# Designing a minibinder against an AsnC/Lrp ligand-binding domain

Target sequence: MSVKAYILTVVSLGTEYQIAEEILKLGNEKTKVSVDVVFGEYDLVVIVETTELKEVDRVVTQLRKIPGVQRTSTLITSR

Starting binder, 69 residues: GESPEEIARRLAEFATPRALRRLLNGREDEVIEVDLDSLEEVREFLRLEKALRHNPEVREAVRRFLREQ

The predicted pose of the binder on its target:
């Protein structure tokens, strides 16, 4: 059963593209990670597709450790 | 424009009653269960969620929806 999550991310001004490149490195064989730059109250939407819910937690935890990431909010859809 | 009741109904298309209660509580970093299948739907959800946060009438409309469950 697959899990898809959208991690709504606020970053420091001017760091969007550098942080997006770091985010793409969080993927692995089990977990596809992509990112889109957005406008509004969030700066990035991180899209996580995986078969394991623990992978979503890992990505969120690692994402929050990237310098410049200020806040995240996670939306999970499993159908 | 959209009425508070219309916004509440549209939010209910994306989120279960439990998720709506969590949104009303306004806790950041909380995991929210949603039914979103595309970035376009995420953007629409974000617009509606912003209206919920900033408009007491929308919050009350969601509370009324939840009471009718």
């Amino acid at each position: 059963m697959s899990v898809k999550a959208y991690i709504l991310t606020v970053v420091s001004l001017g760091t969007e593209y550098q942080i997006a490149e770091e985010i793409l490195k969080l993927g692995n064989e089990k977990t596809k990670v992509s990112v889109d730059v957005v406008f509004g109250e969030y700066d990035l939407v991180v899209i996580v597709e995986t078969t394991e819910l623990k992978e979503v937690d890992r990505v969120v935890t690692q994402l929050r450790k990237i310098p410049g990431v200020q806040r995240t909010s996670t939306l999970i859809t499993s159908r | 424009g959209e009425s508070p009741e219309e916004i509440a109904r549209r939010l209910a298309e994306f989120a279960t009653p439990r998720a709506l209660r969590r949104l009303l509580n306004g806790r950041e970093d909380e995991v929210i269960e949603v039914d979103l299948d595309s970035l376009e739907e995420v953007r629409e959800f974000l617009r509606l969620e912003k209206a919920l946060r900033h408009n007491p009438e929308v919050r009350e409309a969601v509370r009324r929806f939840l009471r009718e469950q």

The target was a Desulfurococcaceae protein containing the ligand-binding domain of AsnC/Lrp transcription regulators. The site lay mostly on its β-strands, including Tyr6, Leu8, Asp36, Val45 and the stretch from Arg71 to Thr77, with loops supplying Val38, Phe39, Glu41, Tyr42 and Ser78.

All structures and binding outcomes here were computed rather than measured. Each design was made from the best one so far, called the reference, which at first was the starting binder.

## The binder's loop before helix 3, and the helices beyond

Design 1 combined L36T and K50Q, which probably left the binder holding the target less tightly, according to the prediction. The replacements put a small polar side chain in a loop and removed a positive charge from helix 3. Neither this design nor the starting binder could be placed reliably on the target, so contacts offered no explanation.

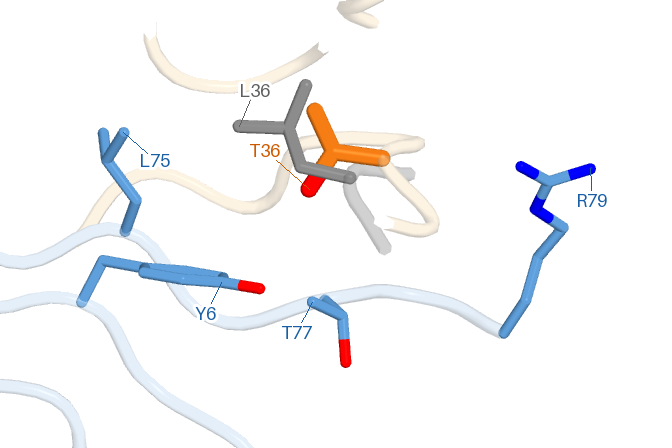
L36T near target Tyr6, Leu75, Thr77 and Arg79, with the old side chain gray, the new one orange and target residues blue. Throughout, dashed lines are the polar contacts of just the one model drawn; some don't hold up in repeat predictions, and the text doesn't count them.

Design 2 carried S38L alone, and its computed effect on binding was unfavorable. A small loop serine became a larger, hydrophobic leucine, but the binding geometry remained too uncertain to interpret.

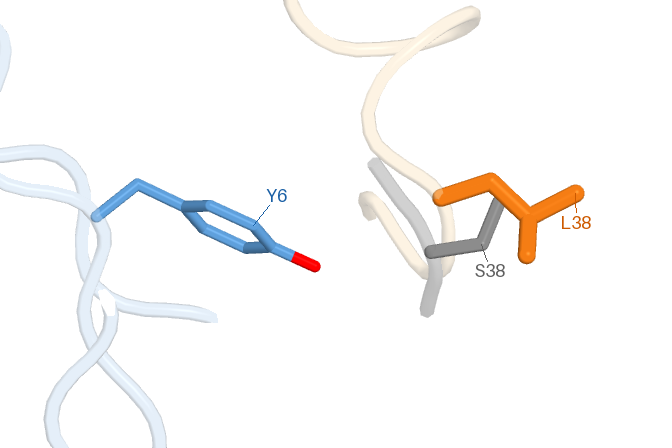
S38L shown with target Tyr6.

Design 3 paired D37E with S38L and was predicted to bind less strongly than the reference. Lengthening the neighboring acidic side chain did not rescue the leucine variant, and again no dependable arrangement emerged. The starting binder stayed the reference.

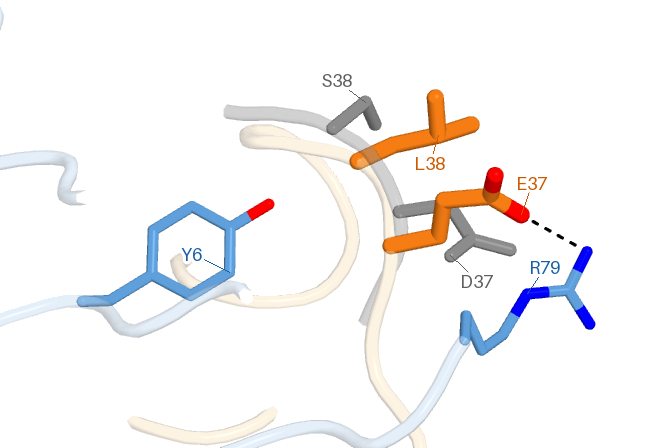
D37E and S38L with target Tyr6 and Arg79.

Design 4 introduced L36I, L46I and E57R. The predicted outcome was a large gain of affinity. The binder now had a defined position, with its Ile36 against target Tyr6 and its Ile46, on helix 3, against target Leu8 and Tyr42. Binder Arg57, on helix 4, made no consistent contact.

Isoleucine is hydrophobic like leucine but branches closer to the backbone, a shape that may have fitted these surfaces better. No replacement was tested alone, so none could take the credit. All three went into the new reference.

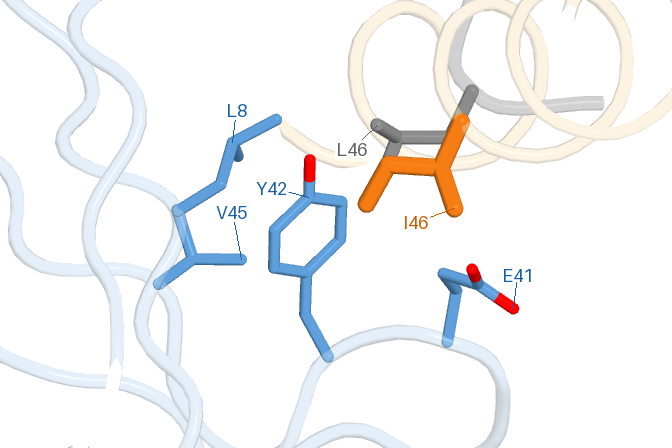
L46I with target Leu8, Glu41, Tyr42 and Val45.

## Around target Tyr42, Arg71 and Ser73

Design 5, with E49R and F65Y, was modelled as beneficial for binding. On helix 3, binder Glu49 had hydrogen-bonded to target Tyr42, whereas Arg49 bonded to target Ser73. Binder Arg53 stopped packing against target Glu41 but also no longer sat close to target Arg71, perhaps easing repulsion between positive charges.

Binder position 65, on helix 4, had no lasting contact with either side chain. That made Arg49 the likelier contributor, although it was not isolated. Both replacements were carried forward.

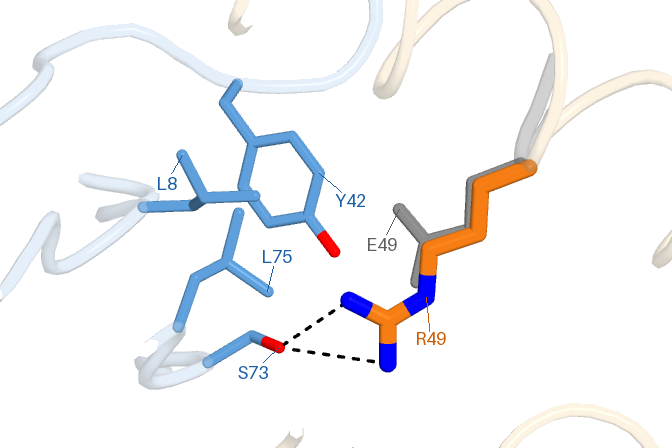
E49R with target Leu8, Tyr42, Ser73 and Leu75.

Design 6 brought E28F, D35E and R43N, which probably loosened binding, going by the prediction. The binder's loop residue Glu28 had formed a hydrogen bond with target Tyr42 and a salt bridge with target Arg71. Phenylalanine could supply neither, though it made a backbone hydrogen bond to target Ser73.

Binder Glu35 also lost the salt bridge that Asp35 had made with target Arg79. Binder Asn43 gained packing against target Val38 and Phe39 and a hydrogen bond to the latter's backbone, apparently too little to compensate.

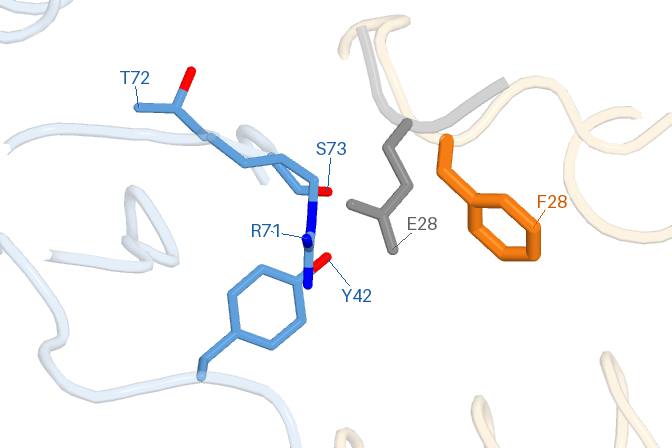
E28F with target Tyr42, Arg71, Thr72 and Ser73.

Design 7 contained E28V, E33Q and R43H, and the computed effect was strongly unfavorable. Binder Val28 only grazed target Arg71, and binder Ile32 lost its packing against target Leu75. The binder's Gln33 still rested on target Ser78, and its His43 reached target Val38. The missing carboxylate at position 28 was again a plausible cause.

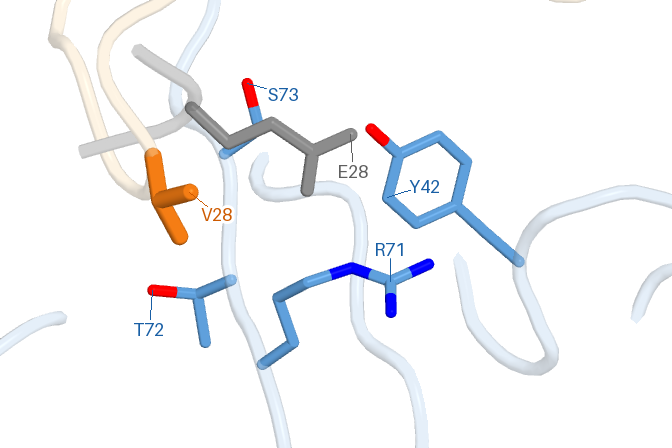
E28V with target Tyr42, Arg71, Thr72 and Ser73.

Design 8 used D35W, I46V and R49E, which were expected to make the binder far weaker than the reference. The shorter binder Val46 reached target Leu8 but no longer Tyr42, and the restored binder Glu49 found no stable partner.

Binder Trp35 exchanged the salt bridge to target Arg79 for packing against Ser78 and Arg79 and a hydrogen bond to Ser78. Elsewhere, binder Asp29 engaged target Arg64 and Thr72, while binder Glu28 lost its salt bridge and helix 3 lost packing against target Asp36 and Val45. Such scattered changes suggested that the binder had shifted.

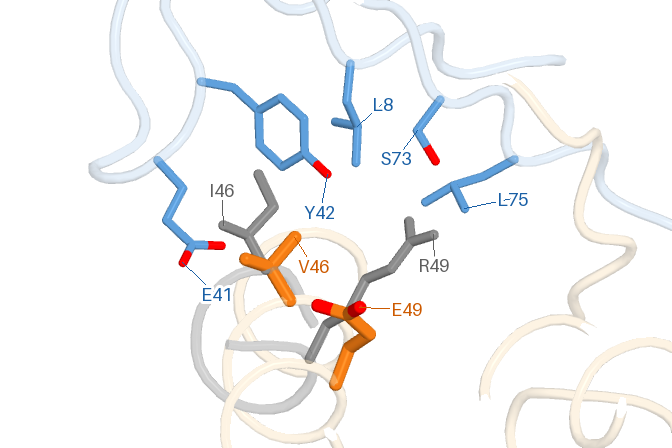
I46V and R49E with target Leu8, Glu41, Tyr42, Ser73 and Leu75.

Design 9 combined E28K, L39K and K50E. The predicted outcome was a large loss of affinity. Binder Lys28 lay against target Arg71, putting like charges where a salt bridge had been. On helix 3, Leu39 had packed against target Asp36 and Val45, while Lys39 offered only a salt bridge to that aspartate. Binder Glu50 scarcely met target Glu41, where lysine had packed, consistent with repulsion between acids.

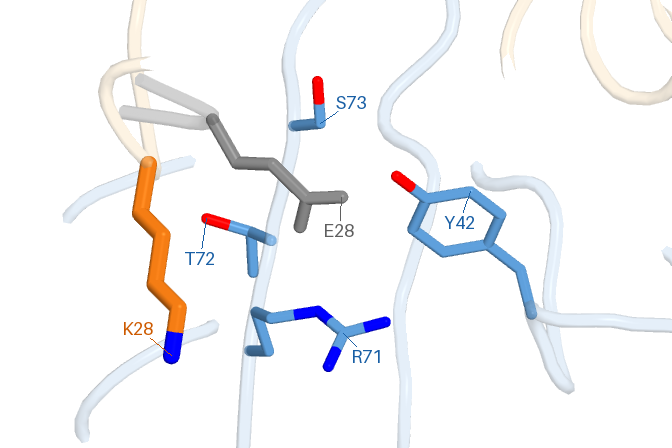
E28K with target Tyr42, Arg71, Thr72 and Ser73.

## The binder's strand and the C-terminal helices

Design 10, with E33R and R43E, was modelled as detrimental to binding. On the binder's strand, Glu33 had rested against target Ser78, but Arg33 only skimmed target Ile76, Thr77 and Ser78. Binder Glu43 was as marginal at target Val38 as arginine had been. Backbone hydrogen bonds to target Arg79 and Tyr6 appeared, but binder Ile32 came away from target Leu75, so poorer strand packing may have mattered more.

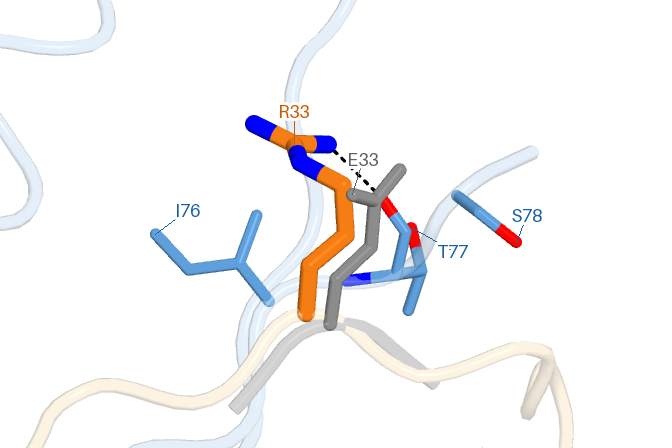
E33R with target Ile76, Thr77 and Ser78.

Design 11 carried L39H and R53I, and the prediction was that it probably bound much less tightly. Binder His39 hydrogen-bonded to target Asp36 but gave up leucine's packing there and at target Val45. Binder Ile53 could not keep arginine's salt bridge with target Glu41. Either loss along helix 3 could have been responsible.

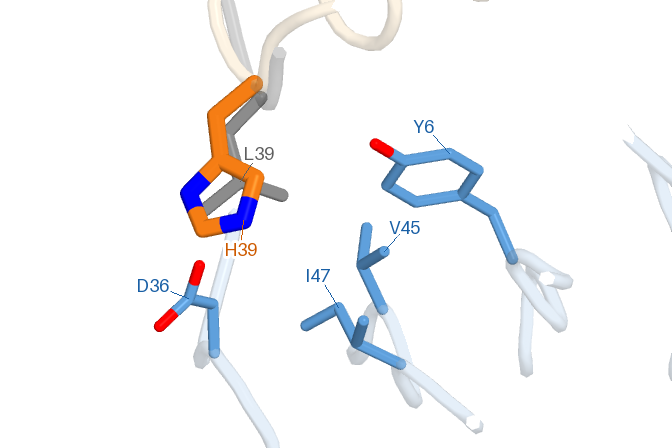
L39H with target Tyr6, Asp36, Val45 and Ile47.

Design 12 made the single replacement E68A, whose computed effect was essentially null. Neither glutamate nor alanine at this helix 4 position engaged the target consistently, which fitted the result. Design 5 remained the reference.

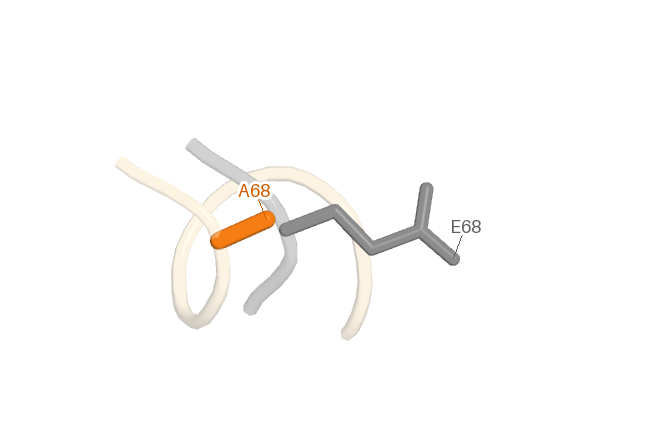
E68A, with no target residue close enough to be drawn.

## Target Tyr6 and the Thr74 to Ser78 stretch

Design 13 introduced S38W, which was expected to render the binder far weaker than the reference. Both serine and tryptophan only brushed target Tyr6, and binder Asp37 gained a backbone hydrogen bond to it, so the contacts did not explain the drop. Together with the earlier leucine result, it suggested that this loop position tolerated bulk poorly.

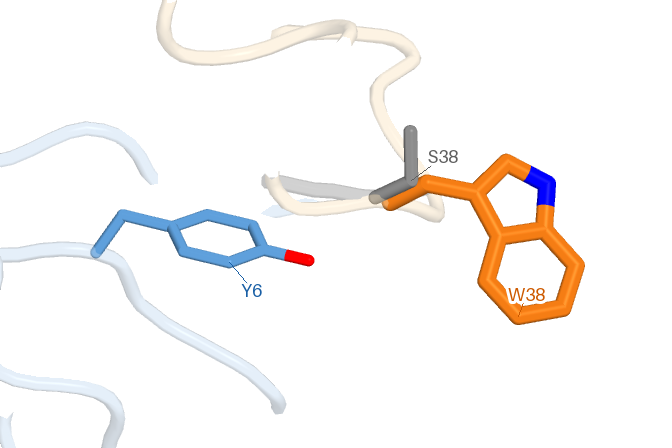
S38W shown with target Tyr6.

Design 14 contained I32W, D37E and L39Y. The predicted outcome was a large loss of affinity, and the binder could no longer be positioned reliably. In the reference, binder Ile32 had paired its backbone with target Thr74 and Ile76 and packed against Leu75, while binder Asp37 had formed a salt bridge with target Arg79. Aromatic rings may have been too large at binder positions 32 and 39, but no trustworthy structure was available to confirm that.

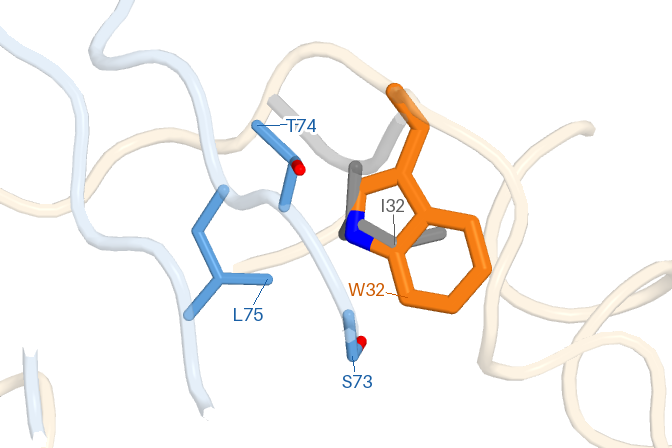
I32W with target Ser73, Thr74 and Leu75.

Design 15, with V31P, I32Q and L39R, was computed to be detrimental. Binder Val31 had covered target Thr74 and Ile76, whereas proline reached only Ile76. Binder Gln32 preserved both the backbone pairing and the contact with target Leu75. Binder Arg39 formed a salt bridge with target Asp36 but lost target Val45, as lysine had.

Several hydrogen bonds appeared elsewhere, but the salt bridge to target Arg71 disappeared, as did packing and backbone pairing at target Ser78. The strand seemed to have been disturbed beyond the replaced positions.

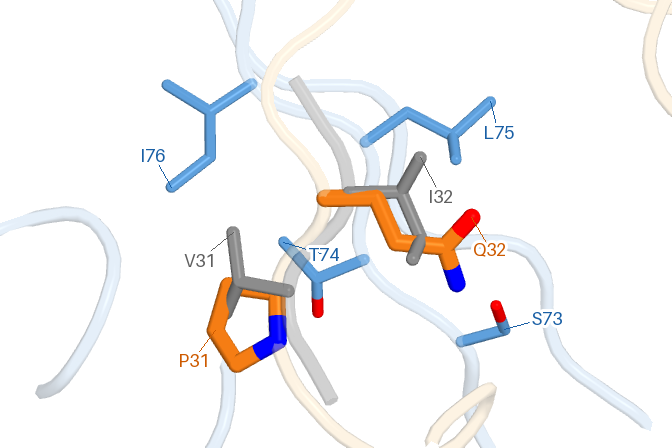
I32Q and V31P with target Ser73, Thr74, Leu75 and Ile76.

Design 16 brought V31M, V34N and L39R, which probably left binding much looser, judging from a prediction that gave no reliable placement. Binder Val34 had packed against target Leu75 and paired its backbone with target Ile76 and Ser78. Asparagine is polar and favors strands less than valine, so it may have undermined that pairing, though the other replacements could also have contributed.

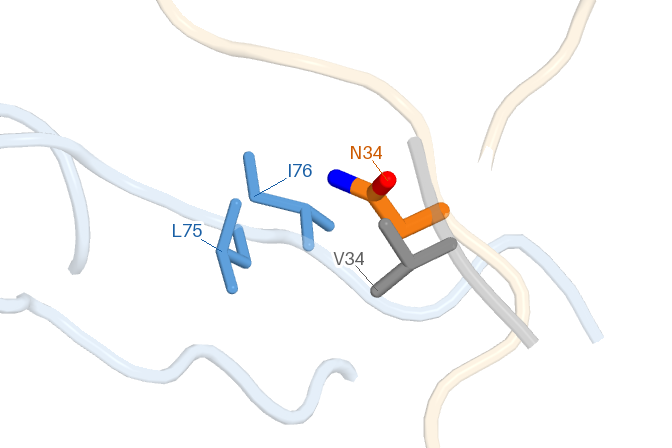
V34N with target Leu75 and Ile76.

## Helix 3 at target Val38, and the approach to the binder's strand

Design 17 carried R43M alone, and its computed effect was favorable. Binder Arg43 had hardly reached target Val38, whereas methionine packed against it. A flexible, uncharged side chain plausibly suited that hydrophobic spot better. Asparagine and histidine had also packed there, but their own effects were obscured by accompanying replacements.

Binder Glu28 gained a backbone hydrogen bond to target Ser73, and binder Arg49 a hydrogen bond to target Tyr42, while binder Ile32 lost its packing against target Leu75. This design became the reference.

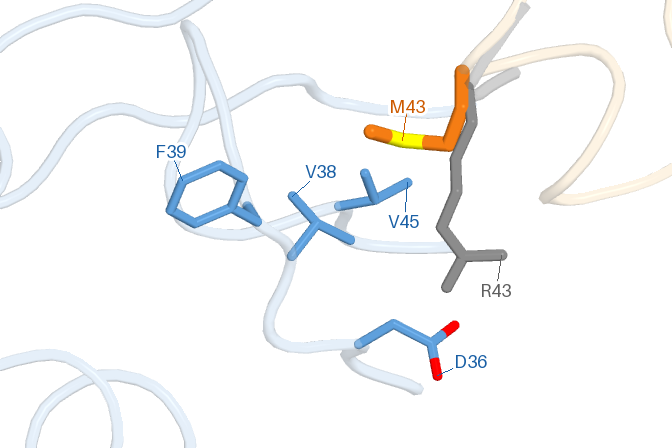
R43M with target Asp36, Val38, Phe39 and Val45.

Design 18 combined V31A, L39P and M43R and was predicted to bind far less strongly than the reference. Binder Ala31 still touched target Thr74 and Ile76, but the binder's Pro39 and Arg43 had no stable partners, giving up packing against target Asp36, Val45 and Val38. The hydrogen bonds gained in design 17 vanished too. The damage appeared to center on helix 3.

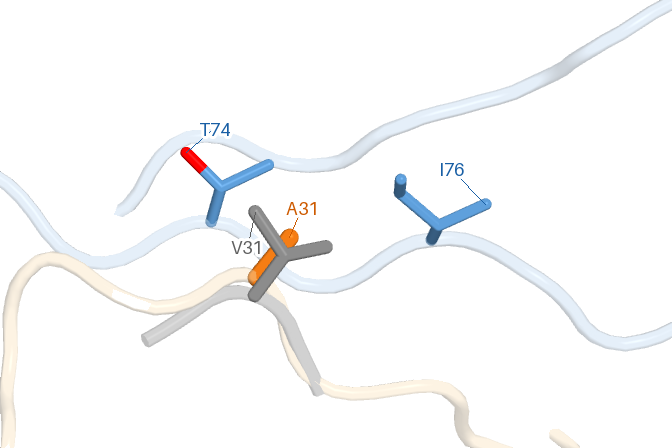
V31A with target Thr74 and Ile76.

Design 19 used D29S, E33T and R49I. The predicted outcome was a large loss of affinity. Binder Ile49 could not reproduce arginine's hydrogen bonds to target Tyr42 and Ser73, and binder Glu28 lost its hold on the same residues. Binder Arg53 again approached the like-charged target Arg71.

Binder Thr33 kept the contact with target Ser78, the binder's Ser29 and Glu30 added backbone pairing with target Thr72 and Thr74, and its Ile32 regained target Leu75. Longer pairing apparently did not make up for the broken polar network.

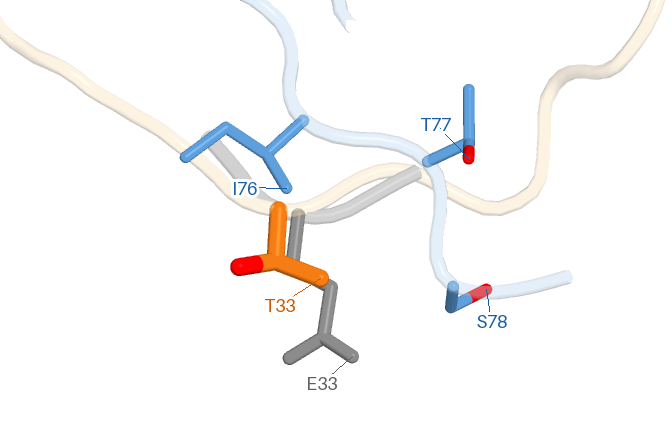
E33T with target Ile76, Thr77 and Ser78.

## The whole interface and what this target wanted

Design 17 was the best overall, carrying L36I, R43M, L46I, E49R, E57R and F65Y. It was predicted to bind far better than the starting binder, through a confidently modelled interface.

Final sequence: GESPEEIARRLAEFATPRALRRLLNGREDEVIEVDIDSLEEVMEFIRLRKALRHNPRVREAVRRYLREQ

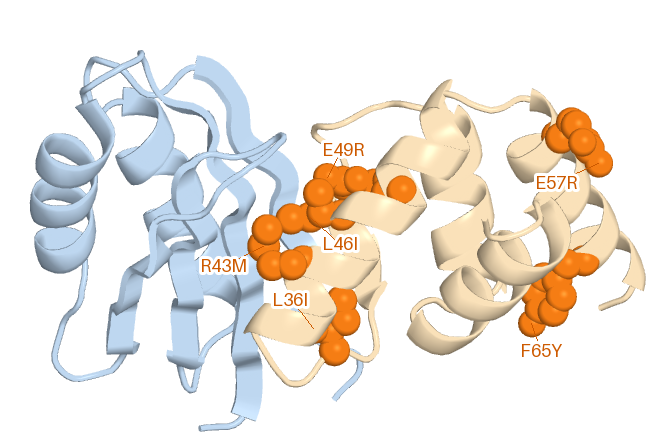
The whole final complex, with the target pale blue, the binder pale orange and side chains that differ from the start as orange spheres.

The predictions favored a binder strand whose Ile32 and Val34 paired through the backbone with target Thr74, Ile76 and Ser78. They also favored a largely aliphatic surface beside it: binder Val31 on target Thr74 and Ile76, Ile36 on target Tyr6, Leu39 and Val42 on target Val45, Met43 on target Val38, and Ile46 on target Leu8 and Tyr42. Binder Val34 and Phe45 covered target Leu75. Only Met43 had its benefit isolated by a single replacement.

Among polar positions, the predictions favored an acid at binder 28 for target Arg71 and Tyr42, arginine at 49 for target Tyr42 and Ser73, and a positive charge at 53 for target Glu41.

They disfavored bulky side chains at binder 38. Less certainly, because the replacements came in groups, they also disfavored removing the acid at 28, shortening Ile46, replacing Val34 or Arg49, and exchanging Leu39 for a charged, aromatic or proline residue, even when that bought a salt bridge.